Biochemist: The starting design is a 66-residue minibinder against the helicase ATP-binding domain of rice DEAD-box ATP-dependent RNA helicase 50.

Target: YRPVLEGKSCIIGDQSGSGKTLAYLCPVVQNLRKEEVEGLHRSSPRNPRVVVLTPTAELASQVLNNCRSISKSGVPFRSMVATGGFRQKTQLESLDQELDVLIATPGRFLYLLQEGFVQLNNLRCVVLDEVDILYGEESFEQVLHQLITVAPLTTQYLFVTATLPLDIYNKVVETFPDCELI

Starting binder: SRRSEAEKRRETEVLTEKFEAKLAYLRRQFEKNATSENYDEALREYARNVAATIAEFDELLAEILA

This is the structural model for those sequences.
């Protein structure tokens, strides 16, 4: 996944299924650890370095489990899930700790962003997992618009999907004309 | 170790491409969303976002070339 390691925005196709989370997390974490070795960045509260958007809480939990496994096997990083149904106080308390990876559903993420409970000042990478399903979510295009408008200019976007309908491909390329298909 | 001139050139090229893509995105969003009813608000938001993007580009470029 050389384009991912180089910081390029990419569309990542995965027809096999079960390995795709590790396939994108490993290079993303490698880039975060490289920045720490170079002394370029530290974790901070409410400002994730990576945002992963998933269409369901079940997928978000799967990504969290993989993040925790990877974190135990190297330089630690902190991840959390934000999906609907969580008590707001508990979620806000978790956000107020140093944060590297935020894994969320689009609607919950949009709420946290609009209310100022999450900020994008340290954002390096956005992962859009199951992007064909995400474009079907009511709030997703608004979330993507907010990300493109507010996130640092250097932010990398990874579009992860098993299938890529033509209309969704056209939307991605219209927004990110230099995006590479892997 | 110290950045080479080749590395600075490549980083500038990538940043410039992202800058141009974002300006094009902001223009397309203004053209798509502006109506006679919201024109003044849409124009002010577009101008604000362009100005912020230019300021960010200048700051990041200065960091690359330092």
């Amino acid at each position: 996944y050389r384009p991912v390691l180089e910081g390029k925005s990419c569309i990542i196709g995965d027809q096999s299924g079960s390995g795709k989370t590790l396939a994108y997390l490993c290079p993303v974490v490698q880039n975060l650890r490289k920045e720490e070795v170079e002394g370029l960045h530290r974790s901070s509260p409410r400002n994730p370095r990576v945002v992963v958007l998933t269409p369901t809480a079940e997928l978000a939990s799967q990504v969290l489990n993989n993040c925790r496994s990877i974190s135990k096997s190297g330089v630690p990083f902190r991840s959390m899930v934000a999906t609907g149904g969580f008590r707001q106080k508990t979620q806000l308390e978790s956000l107020d700790q140093e944060l590297d990876v935020l894994i969320a559903t689009p609607g919950r993420f949009l709420y946290l962003l609009q209310e100022g409970f999450v900020q994008l000042n340290n954002l390096r990478c956005v992962v859009l997992d199951e992007v064909d399903i995400l474009y079907g979510e009511e709030s997703f295009e608004q979330v993507l618009h907010q990300l493109i408008t507010v996130a640092p200019l250097t932010t990398q976007y990874l579009f992860v999907t098993a299938t890529l309908p033509l209309d969704i491909y056209n939307k991605v390329v219209e927004t990110f004309p230099d995006c590479e298909l892997i | 170790s110290r950045r080479s001139e080749a590395e600075k050139r490549r980083e500038t090229e990538v940043l410039t491409e992202k800058f141009e893509a974002k300006l094009a995105y902001l223009r397309r969003q203004f053209e798509k969303n502006a109506t006679s009813e919201n024109y003044d608000e849409a124009l002010r938001e577009y101008a604000r976002n362009v100005a912020a993007t230019i300021a960010e580009f200048d700051e990041l470029l200065a960091e690359i070339l330092a």

How does it sit?

Structural biologist: Two binder helices meet the target. The binder's Leu15, Lys18, Phe19, Lys22, Glu56, Phe57 and Leu60 surround Leu153 in a target loop. Farther along the first helix, Tyr25 and Gln29 lie against the target's helical His145, and Arg28 reaches its Glu174. All structures and outcomes here are computed, with no measurements behind them.

Biochemist: Would L26A with F57H strengthen the grip?

Structural biologist: No, the predicted grip is far weaker, with no reliable pose. The binder's Leu26 only grazes target Thr149, while Phe57 rests against target Leu153. Polar histidine may cover that leucine poorly, and alanine may leave a gap, but the effects can't be separated.

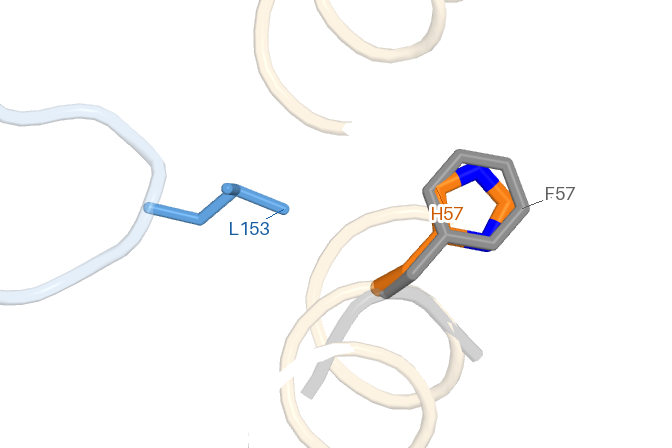
F57H near target Leu153, overlaid on the earlier pose, with the old side chain gray, the new one orange and target residues blue. Dashes in these pictures mark polar contacts in a single prediction; the text goes by what most predictions agree on, which may be fewer bonds.

Biochemist: Does K18Y reduce the binder's hold?

Structural biologist: Yes, the predicted hold falls sharply. In the incumbent, the best design so far, Lys18 lies against target Leu153 and hydrogen-bonds to the Thr154 backbone. The variant has no dependable placement; perhaps a rigid ring can't follow the loop as lysine does.

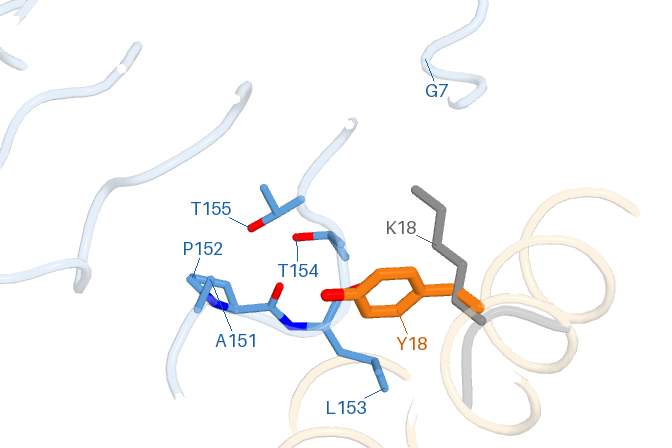
K18Y overlaid on the earlier pose, beside target Leu153, Thr154 and Thr155.

Biochemist: After K18H and Y25H, does the binder attach better?

Structural biologist: No, it is predicted to attach far less well, and its position becomes uncertain. Besides Lys18, this replaces Tyr25, which hydrogen-bonds to target His145 and packs against it, Ile148 and Thr175. A smaller ring may not span that patch, though either mutation could be responsible.

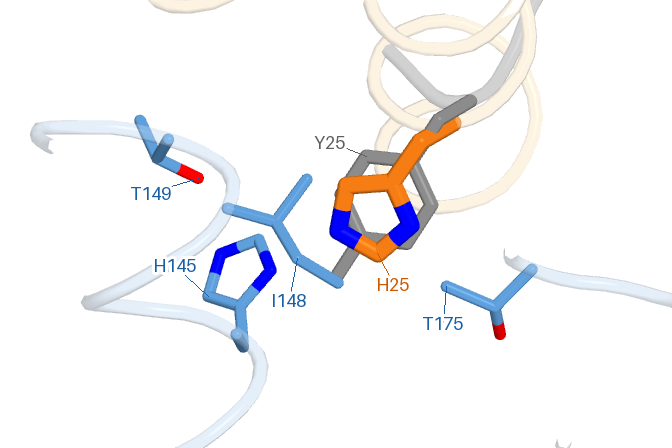
Y25H overlaid on the earlier pose, near target His145, Ile148 and Thr175.

Biochemist: Which way does E56R shift affinity?

Structural biologist: Steeply downward in the prediction. Glu56, on the binder's second helix, fits against target Pro152 and Leu153 and hydrogen-bonds to the latter's backbone. Arginine gives no convincing pose, plausibly because it is longer and can't accept a hydrogen bond from a backbone NH.

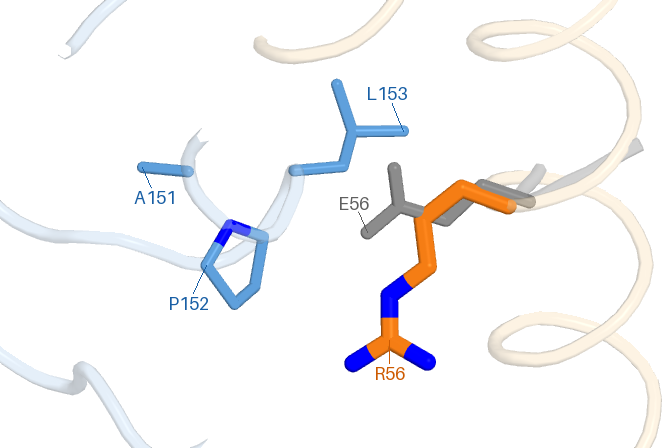
E56R overlaid on the earlier pose, beside target Pro152 and Leu153.

Biochemist: Would R28K tighten binding?

Structural biologist: No, predicted binding weakens, and the pose is uncertain. The binder's Arg28 hydrogen-bonds to the backbone of target Glu174. Lysine keeps the charge, so arginine's reach and broad hydrogen-bonding head may be what matters.

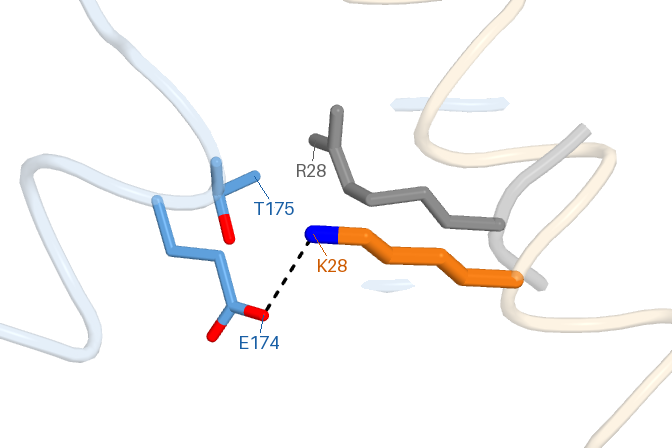
R28K near target Glu174 and Thr175.

Biochemist: Do K18T and E56Q loosen the hold?

Structural biologist: No, the predicted hold is about the same. Binder Thr18 still touches target Leu153 but lacks the bond to Thr154. Gln56 keeps glutamate's contacts, suggesting that its negative charge is dispensable. The binder's Ala21 and Leu60 also pick up target Pro177 and Thr154, respectively. The starting design remains the incumbent.

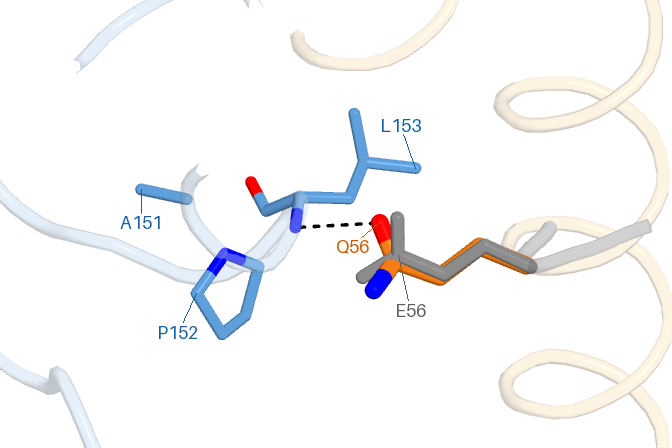
E56Q beside target Pro152 and Leu153.

Biochemist: Is attachment better after L26S and R28Y?

Structural biologist: No, predicted attachment is much poorer, with no trustworthy pose. Serine puts a small polar group near target Thr149, and tyrosine removes the arginine that bonds to target Glu174. The previous Arg28 mutation makes that loss a suspect, but this trial can't apportion blame.

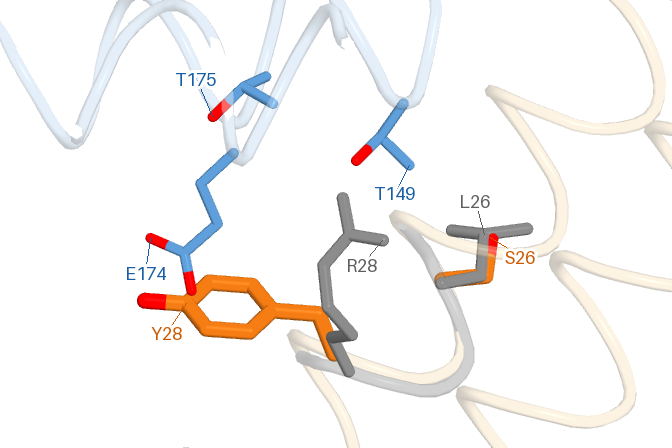
R28Y and L26S overlaid on the earlier pose, near target Thr149, Glu174 and Thr175.

Biochemist: Predict the direction for K22S.

Structural biologist: Downward; affinity likely drops a long way. The binder's Lys22 lies along target Thr149 and Leu153 and hydrogen-bonds to the backbone of Ile148 and Thr149. An amine suits the carbonyls exposed where a helix ends. Serine is probably too short to reach them, and no clear pose emerges.

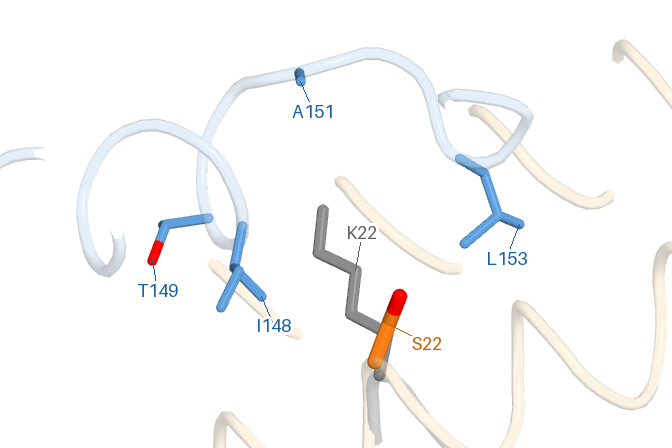
K22S overlaid on the earlier pose, near target Ile148, Thr149 and Leu153.

Biochemist: Would Q29W strengthen the grip?

Structural biologist: Yes, the predicted grip is far stronger. Binder Gln29 simply rests on target His145, whereas tryptophan packs against both Gln142 and His145 and hydrogen-bonds to the histidine. Its broad ring with a polar NH seems well matched to this partly polar helix face. Elsewhere, binder Ala21 gains target Pro177, and Lys22 stops packing against Thr149. This becomes the incumbent.

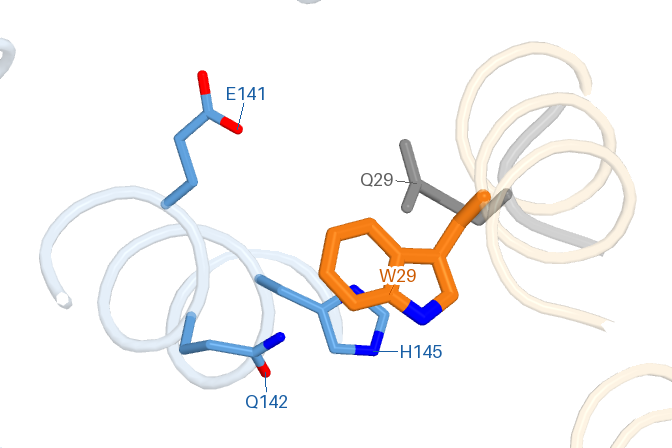
Q29W beside target Glu141, Gln142 and His145.

Biochemist: On that background, do L26I and L60A reduce the hold?

Structural biologist: Yes, the predicted hold is greatly reduced. Binder Ile26 makes no lasting target contact, and Ala60 gives up leucine's packing on target Leu153 and Thr154. Binder Lys18 also leaves Leu153. New backbone bonds, from Lys18 to target Gly7 and Lys22 to target Ala151, don't appear to compensate. Uncovering Leu153 is a plausible cause, though neither mutation is isolated.

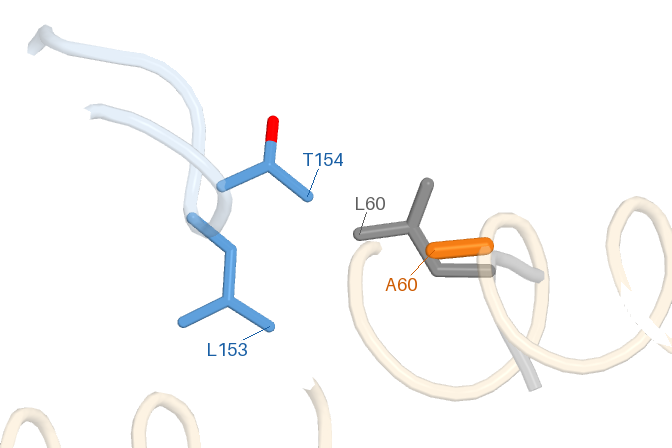
L60A near target Leu153 and Thr154.

Biochemist: With K22F and E45K, does it attach better?

Structural biologist: No, far worse by prediction, and it finds no reliable position. Phenylalanine can't supply Lys22's hydrogen bonds to the target backbone. Glu45, on the binder's second helix, merely brushes target His145, and the effect of reversing its charge is unresolved.

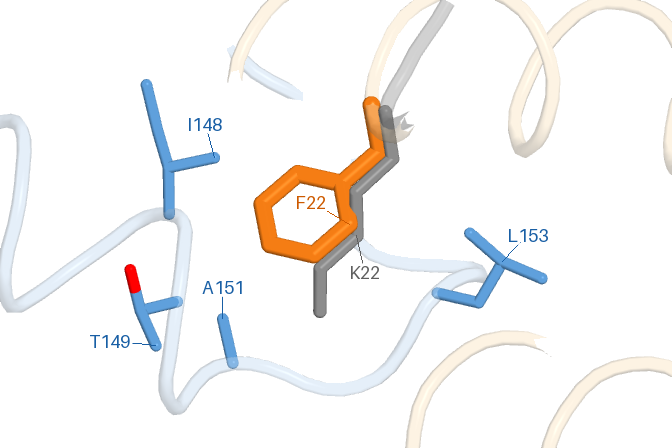
K22F overlaid on the earlier pose, near target Ile148, Thr149 and Leu153.

Biochemist: Where do L15V and K22A take affinity?

Structural biologist: Far downward, as modelled, leaving the pose uncertain. Both mutations shorten binder side chains that touch target Leu153, and alanine also removes the amine that bonds to the backbone. That fits the other Lys22 trials, though valine may contribute.

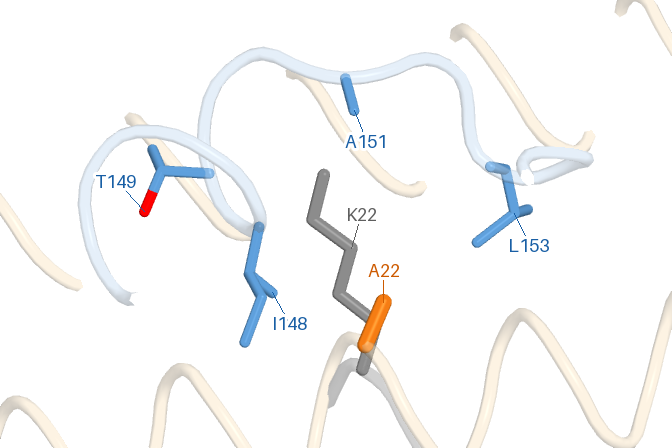
K22A overlaid on the earlier pose, near target Ile148, Thr149 and Leu153.

Biochemist: Would F19W with Y25M strengthen binding?

Structural biologist: No, predicted binding is much weaker, without a dependable pose. Tryptophan may crowd the spot where binder Phe19 originally meets target Leu153, while methionine lacks the ring and hydroxyl that Tyr25 presents to target His145. Either could explain it.

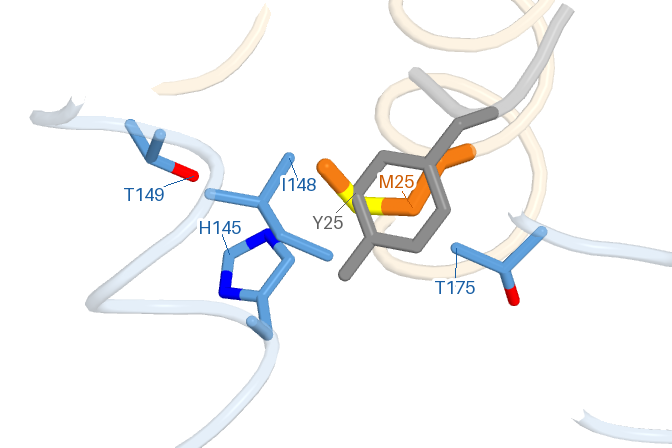
Y25M beside target His145, Ile148 and Thr175.

Biochemist: Do K18R and L26F reduce the hold?

Structural biologist: No, the predicted hold becomes firmer. In the incumbent, Lys18 hydrogen-bonds to the backbone of target Thr155. Arginine bonds to the backbone of Leu153, Thr154 and Thr155, still packs on Leu153, and adds a salt bridge to Asp178. Binder Phe26 settles against target His145 and Thr149, where leucine hardly reaches, and Lys22 swaps its Thr149 backbone bond for Ala151. Both mutations could help, and both carry forward in the new incumbent.

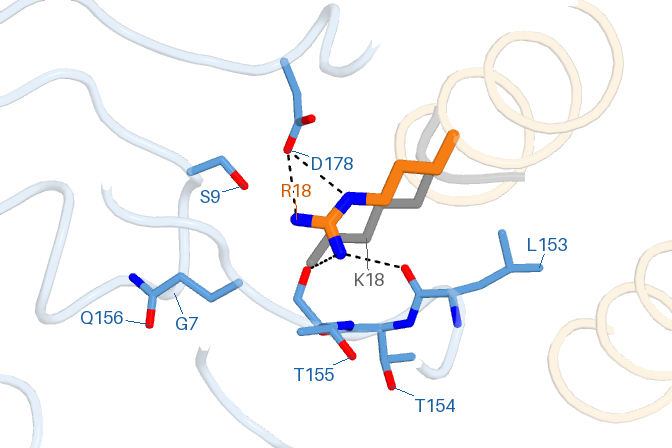
K18R beside target Leu153, Thr154, Thr155 and Asp178.

Biochemist: After E17R and N33H, does it attach better?

Structural biologist: Yes, it is predicted to attach better, and both mutations are kept. The contacts explain little: binder Arg17 rests on target Pro177 just as glutamate does, and His33 only skims target Glu141, where asparagine has no lasting contact. Glu17 starts out near the target's Asp178, so relief of charge repulsion is possible, but unproven.

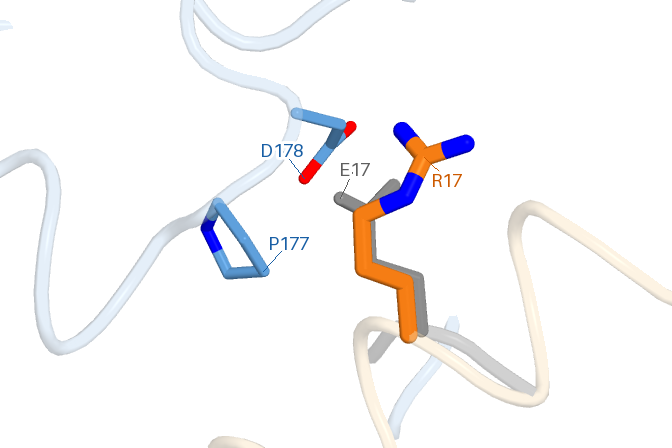
E17R near target Pro177 and Asp178.

Biochemist: Which design is best overall?

Structural biologist: That one, carrying E17R, K18R, L26F, Q29W and N33H. Its interface is confidently modelled, and its predicted binding is far better than the starting design's.

Final binder: SRRSEAEKRRETEVLTRRFEAKLAYFRRWFEKHATSENYDEALREYARNVAATIAEFDELLAEILA

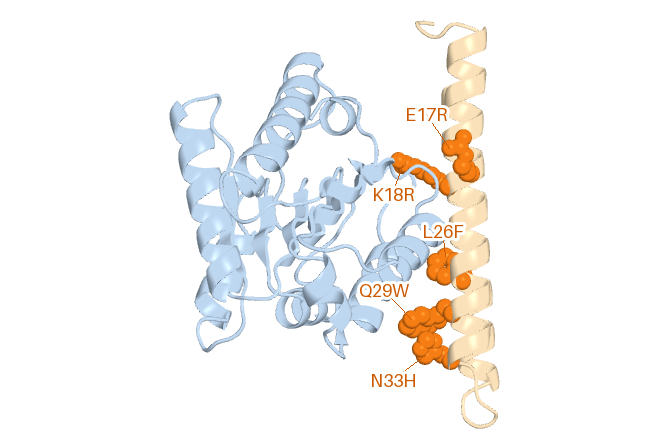
The final complex, with the target pale blue, the binder pale orange and side chains that differ from the start as orange spheres.

Biochemist: So what does this target want from a binder?

Structural biologist: The predictions favor enclosing target Leu153 with nonpolar side chains, including binder Leu15 and Leu60, while satisfying the nearby backbone. That means a long donor at binder position 22, where lysine serves, and an acceptor at 56, glutamate or apparently glutamine. Arginine at 18 reaches both the loop and target Asp178.

Around target His145, they favor aromatic rings: binder Tyr25, Phe26 and especially Trp29, whose benefit is seen on its own. Positive side chains suit the acidic rim, with binder Arg28 pairing with target Glu174 and Lys32 with Glu141 in the final model.

They argue against shortening Lys22, or putting tyrosine at 18, arginine at 56 or even lysine at 28. Replacing Tyr25 or trimming the cover over target Leu153 also looks risky, although that evidence comes from paired mutations.